Student: The target is a bacterial HTH cro/C1-type domain-containing protein, with this sequence: MLHTEKKSEKVAVCFQVPADKLEDIKRIVACLGGQETDSSTEDWRDSFPERHPGIVLRGLRTRDNLTQSLLAKRTGMLQSHISEMEHGSRPIGKTIAKKFAQVFNTDYKIFL

The starting antibody Fv is: VH: DVQLQESGPSLVKPSQTLSLTCSVTGDSSSIQVLSWIRKFPGNRLEYMGYVNNYGNANYNPSLKSRISITRDTSKNQYYLDLNSVTTEDTATYYCANERLNYWGQGTLVTVSA VL: DIVLTQSPATLSVTPGNSVSLSCRASQSVSNYLHWYQQKSHESPRLLIKYASTLESGIPSRFRGRGRGTRFRLSINSVETEDFGMYFCQQSLTPIDTFGGGTKLEIK

In silico complex, binder last:
């Protein structure tokens, strides 16, 4: 059963933003009643509902218009393993992270 | 743009190995997965398998252990070997890119005594 | 194995009329269903990708729809250049599969 949240409840969210826009974005969020958290980085990450590396994998795969099947073909993996990694039931190791980094042209550490 | 072209024998005897080459020209770096497909008489298409840039290959189970797909990156060439052919392997053979939007012209291979 | 069943096997049409071709999958393929045209002595030509997205350079009289197990390709106002074979293909699994084809021929 879905429960409607009260308007006074606050939710922590995290975005990637252009570095040259960071202060403008902070100002806009503050104007809307948001607050910048100063909790430890570990604590704020624990508060966000999507914290496993599979979320990053799905995001980049979707950004590049790749199906799980095509990504599996490119990397030599099973499509089921890609699916499990995206859902968080299969870990992404360093060797696999480097393969994904090559596909997406990014730092492999974002998958660890 | 990339261009793909199949080459090899047009006639193969039963029990021999069918060997084909796919040559890639133009923007060859755009090929990250190379697929082989064949069309039988009667217009049925069968996806045979693929090989990626790391040399990993995956094959249609209907071809079992008879098939091998390999590559030579220094020559921009990809190879199909199909062992122990029968007349039922008579088909037009195509290579294609990963999204199957670029295809070679196809080559007809007849398996006949 | 995912089996794609195309119907009808042959479709006769007078140019100017519209047609619809069917592709049915034995299990869900989501939107990973694509349509190809193949004319005599030519290689297959991608028409529609991901069930409904028109490939670049393909005339807008072609339209795809469907999701899951049932898909259709429509051709509005068939032109003489449209006659030939039409195939559906699924890419959900690592080894793709094709339908048996529909021959579109002049009535």
């Amino acid at each position: 059963m879905l429960h409607t949240e009260k308007k006074s409840e606050k939710v922590a969210v995290c975005f990637q933003v252009p570095a040259d826009k960071l202060e403008d974005i902070k100002r806009i969020v503050a104007c809307l009643g948001g607050q910048e958290t100063d909790s430890s980085t570990e604590d704020w990450r624990d508060s966000f509902p999507e914290r496993h590396p599979g979320i990053v994998l799905r995001g980049l795969r979707t950004r590049d218009n790749l199906t799980q099947s095509l990504l599996a073909k490119r990397t030599g993996m099973l499509q089921s393993h890609i699916s499990e990694m995206e859902h968080g039931s299969r870990p992404i190791g360093k060797t696999i992270a480097k393969k994904f980094a090559q596909v997406f042209n990014t730092d492999y550490k974002i998958f660890l | 743009d990339v261009q793909l072209q199949e080459s090899g024998p047009s006639l193969v005897k039963p029990s021999q190995t069918l060997s084909l080459t796919c040559s890639v020209t133009g923007d060859s770096s755009s090929i990250q997965v190379l697929s082989w497909i064949r069309k039988f008489p009667g217009n049925r298409l069968e996806y045979m398998g693929y090989v990626n840039n790391y040399g990993n290959a995956n094959y249609n189970p209907s071809l079992k252990s008879r098939i091998s797909i390999t590559r030579d990156t220094s020559k921009n060439q990809y190879y199909l070997d199909l062992n122990s052919v029968t007349t039922e392997d008579t088909a037009t053979y195509y290579c294609a890119n990963e999204r199957l939007n670029y295809w070679g012209q196809g080559t007809l291979v007849t398996v006949s005594a | 194995d995912i089996v794609l069943t195309q119907s009808p096997a042959t479709l006769s049409v007078t140019p100017g009329n519209s047609v619809s071709l069917s592709c049915r999958a034995s299990q869900s393929v989501s939107n990973y269903l694509h349509w190809y045209q193949q004319k005599s002595h030519e290689s297959p030509r991608l028409l529609i990708k991901y069930a409904s997205t028109l490939e670049s350079g393909i005339p807008s009289r072609f339209r795809g729809r469907g999701r899951g197990t049932r898909f259709r390709l429509s051709i509005n106002s068939v032109e003489t250049e449209d006659f030939g074979m039409y195939f559906c293909q699924q890419s959900l699994t690592p080894i793709d599969t094709f339908g048996g084809g529909t021959k579109l021929e002049i009535k």

Tutor: All structures and binding effects here are predicted by computation, not measured.

Student: Numbering sequentially along the heavy chain (HC) and light chain (LC), what does HC N52P do in CDR-H2?

Tutor: The candidate is less likely to bind, by the model. HC N52 hydrogen-bonds to the backbone of target K73 and R74. Proline cannot donate such bonds, which may explain why no reliable pose emerges.

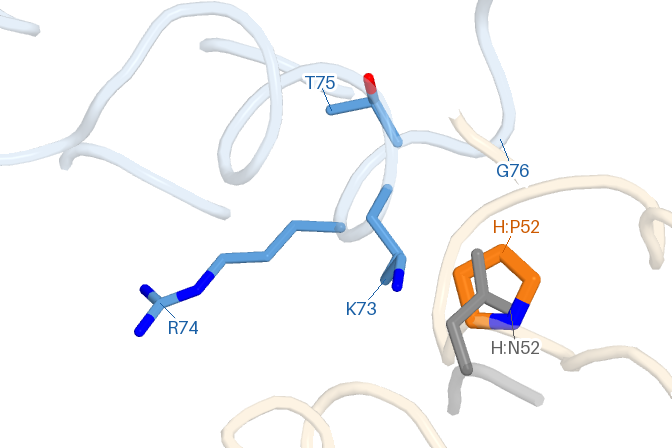
HC N52P near target K73, R74, T75 and G76, with the old side chain gray, the new one orange and target residues blue. Dashes in these pictures mark polar contacts in a single prediction; a bond that most other predictions lack is treated as absent in the text.

Student: And HC Y50S, in the same loop?

Tutor: Predicted binding becomes less likely, so the starting design remains the parent. HC Y50 lies against target K73, and serine is probably too small to support that long side chain. The pose is uncertain.

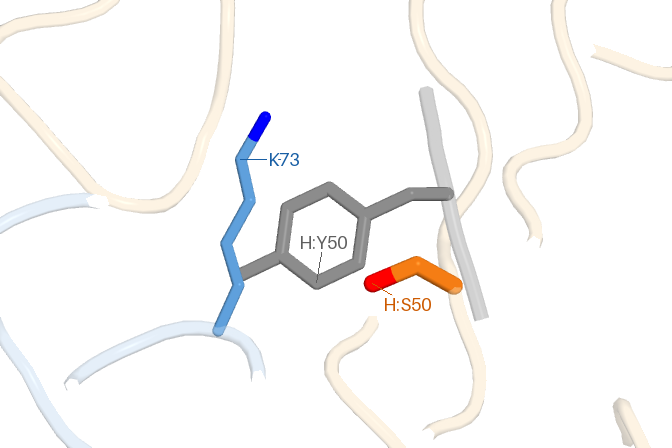
HC Y50S beside target K73.

Student: What about HC Y50P with HC E98R in CDR-H3?

Tutor: The model rates this pair less likely to bind and cannot place it confidently. HC E98 touches target L70 and forms a salt bridge with R74, which arginine would presumably repel. The ring against target K73 also goes, so either substitution could be responsible.

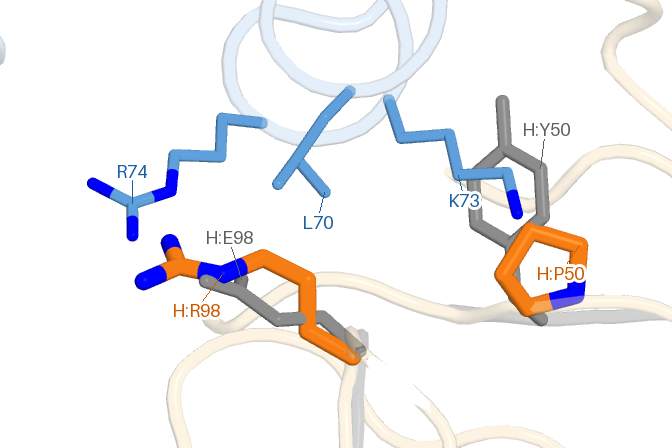
HC E98R and Y50P overlaid on the parent's pose, with target L70, K73 and R74.

Student: How does HC Y54F in CDR-H2 fare with LC D96R in CDR-L3?

Tutor: Binding is less likely in the prediction, with no dependable pose. Phenylalanine lacks the hydroxyl that bonds to target Q102, and arginine replaces the salt bridge to target K73 with a like charge. This candidate cannot separate the two effects.

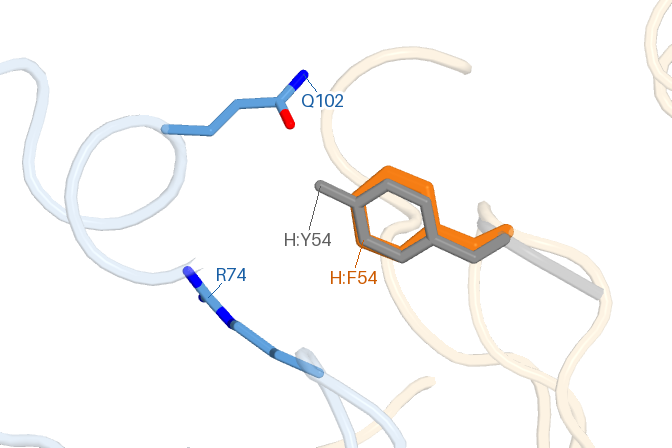
HC Y54F overlaid on the parent's pose, with target R74 and Q102.

Student: And HC Y54F alone?

Tutor: It is more likely to bind, by the model, and becomes the parent. The ring trades its hydrogen bond for packing against target R74, T75, K99 and Q102, whose carbon-rich portions apparently suit a nonpolar partner. That points to LC D96R as the previous candidate's problem.

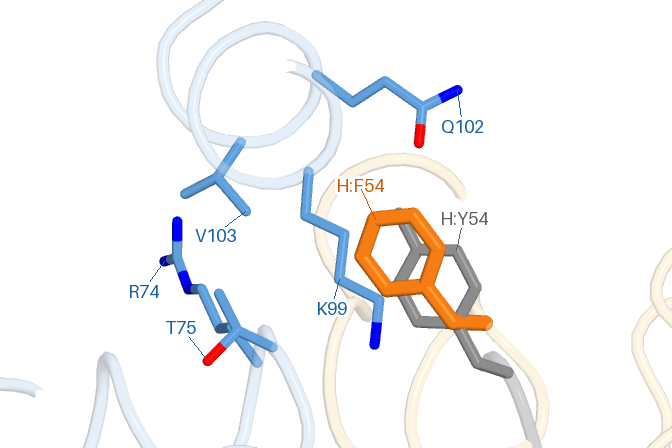
HC Y54F among target R74, T75, K99, Q102 and V103.

Student: What follows from HC Q32A in CDR-H1 plus LC D96W?

Tutor: This candidate is predicted to be far less likely to bind, and its pose is unresolved. Alanine shortens a side chain resting on target R74, while tryptophan removes the charge paired with K73. The latter fits a need for LC D96, though it isn't isolated.

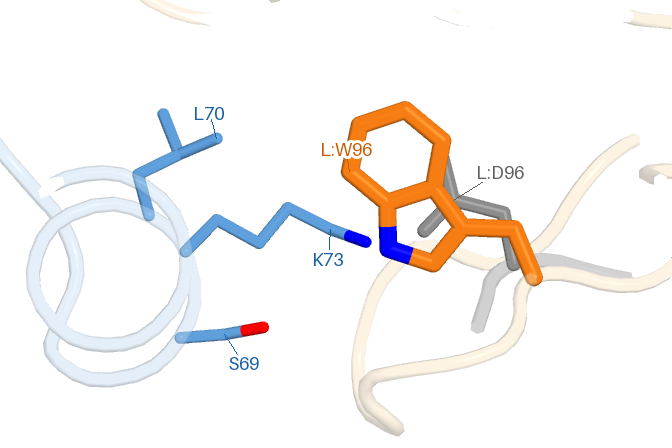
LC D96W near target S69, L70 and K73.

Student: And HC N56H in CDR-H2 with HC E98F?

Tutor: The model finds binding far less likely and settles on no trustworthy pose. HC N56 sits against G76 in a target loop, where histidine may fit differently. Phenylalanine cannot keep the salt bridge to target R74, a plausible but unseparated cause.

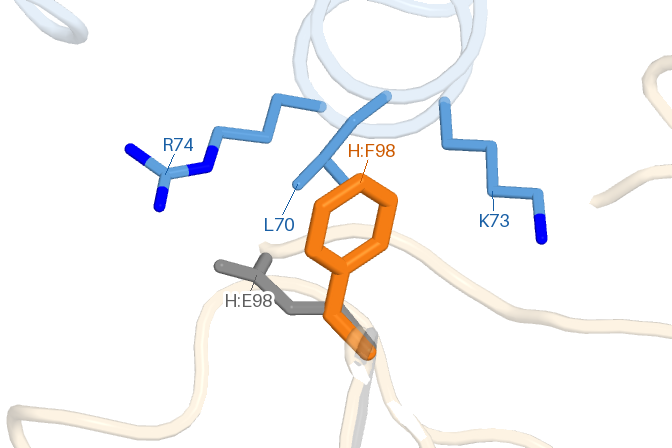
HC E98F overlaid on the parent's pose, with target L70, K73 and R74.

Student: What does HC R99S do in CDR-H3?

Tutor: It makes binding less likely, by the model. Arginine, despite lying near positive target R74, bonds to the N65 backbone and leans on L70. Serine keeps no consistent contact, and a new backbone bond from LC L92 to target S69 seems not to compensate.

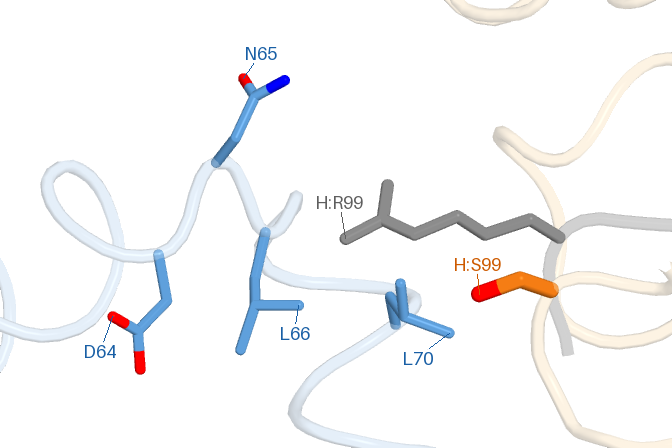
HC R99S near target D64, N65, L66 and L70.

Student: How about HC E98D with LC P94T in CDR-L3?

Tutor: Together they are more likely to bind in the model, and both carry forward. The shorter acid retains the contacts with target L70 and R74. Threonine keeps the backbone bond to target K73, adds one to S69, and nestles against both. HC R99 and LC Y50 also gain bonds to the target backbone, at D64 and N65 respectively. Neither substitution can take sole credit.

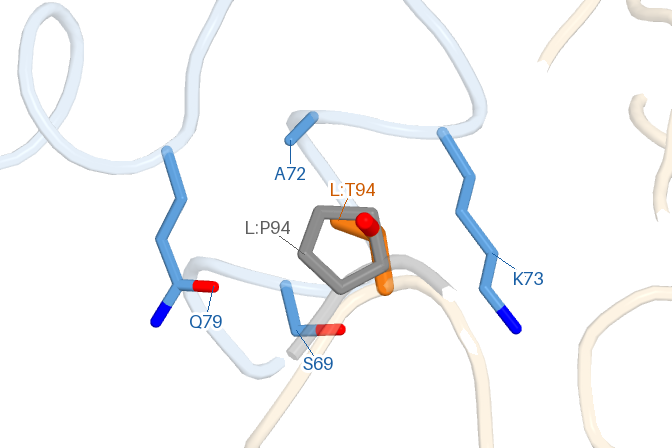
LC P94T with target S69, A72, K73 and Q79.

Student: And LC L92I, nearby?

Tutor: It is about as likely to bind as the parent, by the model, and is not kept. Both side chains only graze target S69 and Q79, so their shape probably matters little. LC T94 loses its bond to S69 without evident cost.

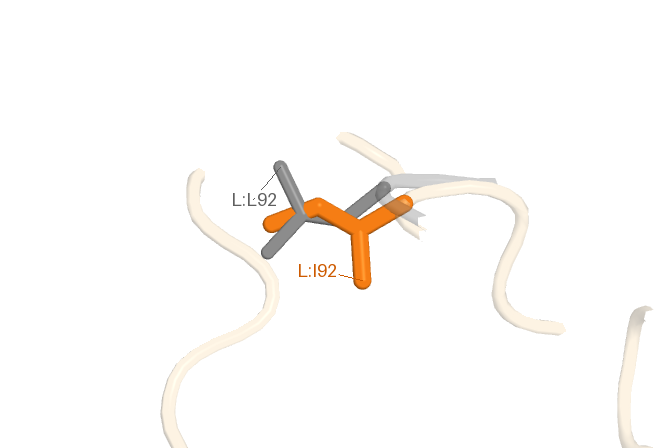
LC L92I, with no target residue close enough to draw.

Student: What about LC Y32L in CDR-L1 with LC T93K?

Tutor: The predicted likelihood of binding is essentially unchanged, and the parent stays. Leucine only brushes target T67, where tyrosine packed. Lysine skims S69 and Q79 without threonine's backbone bond to S69. LC Y50 and T94 also lose their bonds to target N65 and S69, so these contacts seem dispensable.

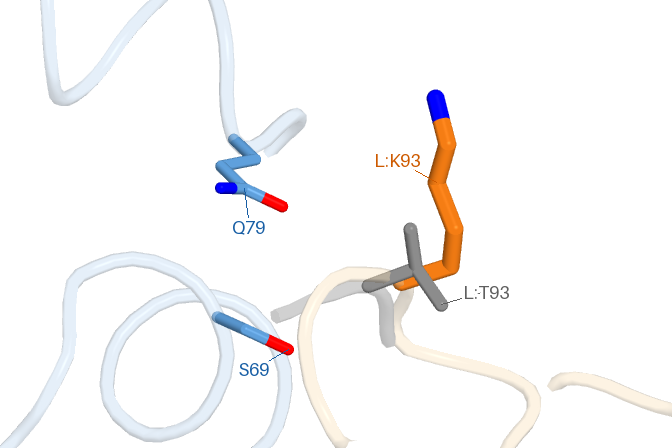
LC T93K near target S69 and Q79.

Student: And HC R99L with LC T94N?

Tutor: By the model, that is far less likely to bind. Leucine hardly reaches target L70 and gives up the bonds to the D64 and N65 backbone. Asparagine keeps the backbone bond to target K73 but loses threonine's packing and its bond to S69. Both losses may contribute.

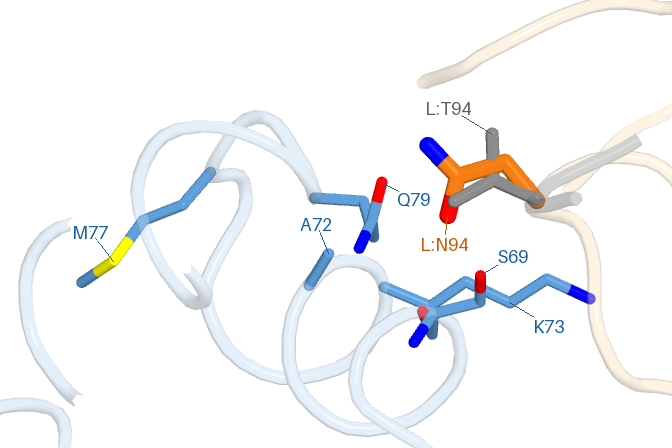
LC T94N with target S69, A72, K73, M77 and Q79.

Student: What happens with HC F54Y and HC R99Y?

Tutor: Binding is predicted to be far less likely. HC Y54 returns to its hydrogen bond with target Q102, undoing a favorable substitution. HC Y99 lies against target L66 and L70 and bonds to R74, but loses arginine's backbone bonds. The reversion clouds any judgment of that ring.

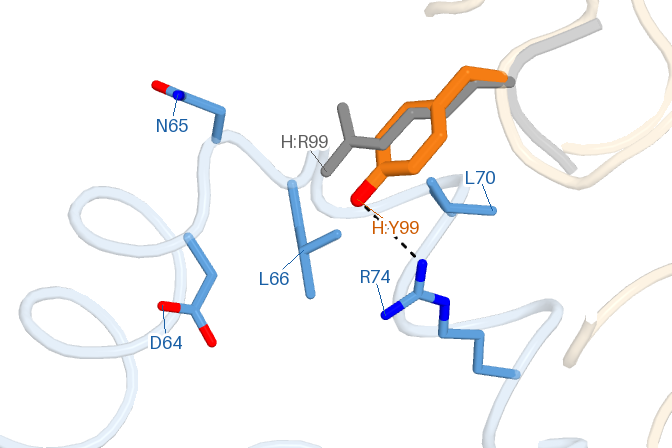
HC R99Y with target D64, N65, L66, L70 and R74.

Student: And HC R99F with LC Y32L?

Tutor: This candidate is more likely to bind, by the model, and is the new parent. Phenylalanine gives up the backbone bonds but covers target L66 and L70 without putting a positive charge near R74. LC L32 rests on target T67. The match between ring and leucines is a plausible reason, although neither substitution appears alone.

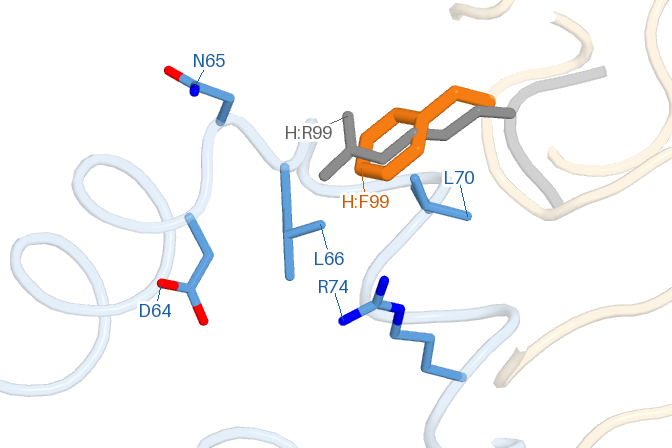
HC R99F with target D64, N65, L66, L70 and R74.

Student: What does HC D98M do?

Tutor: It leaves the design far less likely to bind in the prediction, with no credible pose. Methionine might suit target L70, but cannot form the salt bridge with R74. As a lone substitution, it is the clearest evidence that this position needs an acid.

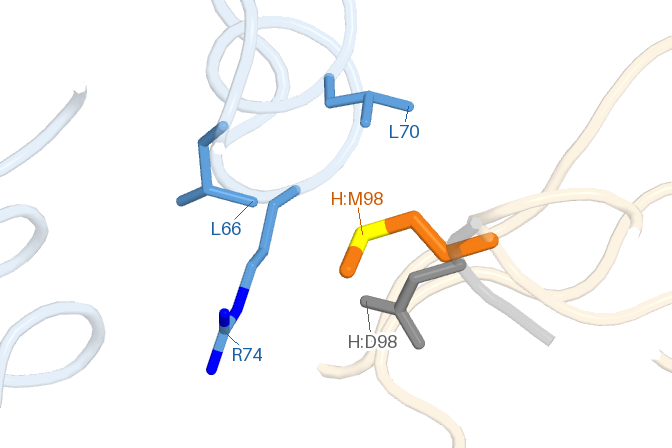
HC D98M near target L66, L70 and R74.

Student: And LC L32E?

Tutor: The model makes this one more likely to bind, so it is kept. Glutamate lies against target T67 as leucine did, while LC Y50 loses its bond to the target N65 backbone. These contacts don't explain the gain.

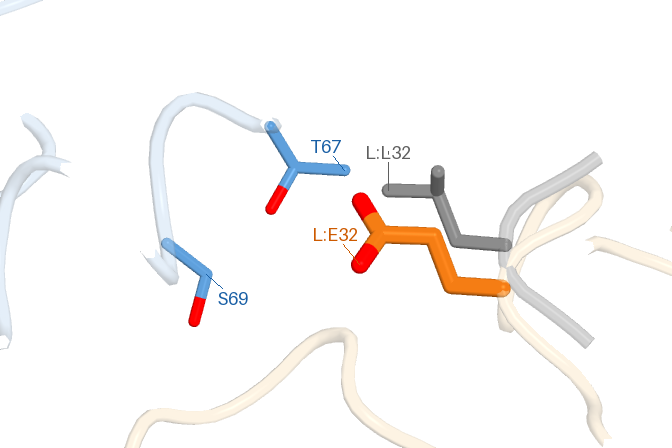
LC L32E near target T67 and S69.

Student: Which design is best overall?

Tutor: That last candidate, which is far more likely to bind than the start, by the model, and has a confidently predicted interface. It carries HC Y54F, E98D and R99F, with LC Y32E and P94T: VH: DVQLQESGPSLVKPSQTLSLTCSVTGDSSSIQVLSWIRKFPGNRLEYMGYVNNFGNANYNPSLKSRISITRDTSKNQYYLDLNSVTTEDTATYYCANDFLNYWGQGTLVTVSA VL: DIVLTQSPATLSVTPGNSVSLSCRASQSVSNELHWYQQKSHESPRLLIKYASTLESGIPSRFRGRGRGTRFRLSINSVETEDFGMYFCQQSLTTIDTFGGGTKLEIK

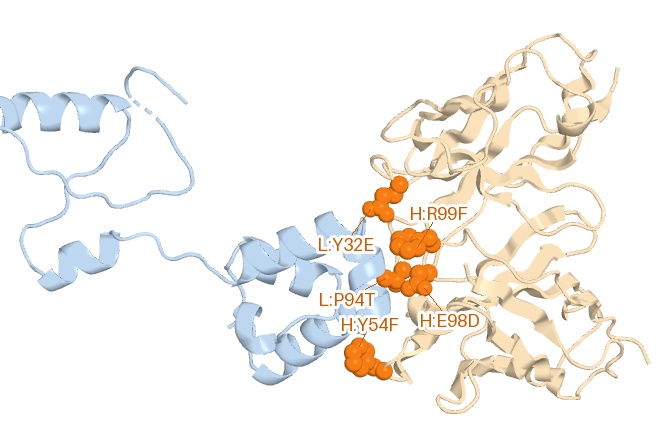
The final complex, with the target pale blue, the binder pale orange and side chains that differ from the start as orange spheres.

Student: So what does this target want from a binder?

Tutor: The predictions favor an acid for each of two basic residues on a target helix: LC D96 for K73 and HC D98 for R74. Around them, HC Y50 supports K73, HC N52 bonds to the target backbone, and LC T94 contacts K73 through both packing and a backbone bond.

They also favor nonpolar rings at HC 54, against target R74, T75, K99, Q102 and V103, and at HC 99, against L66 and L70, though the latter is never isolated. Glutamate is preferred to leucine at LC 32, while LC 92 and 93 seem more tolerant.

The predictions argue against neutralizing or reversing either acid that pairs with K73 or R74, placing proline at HC 52, shrinking HC 50 or 99 to serine, or restoring the hydroxyl at HC 54.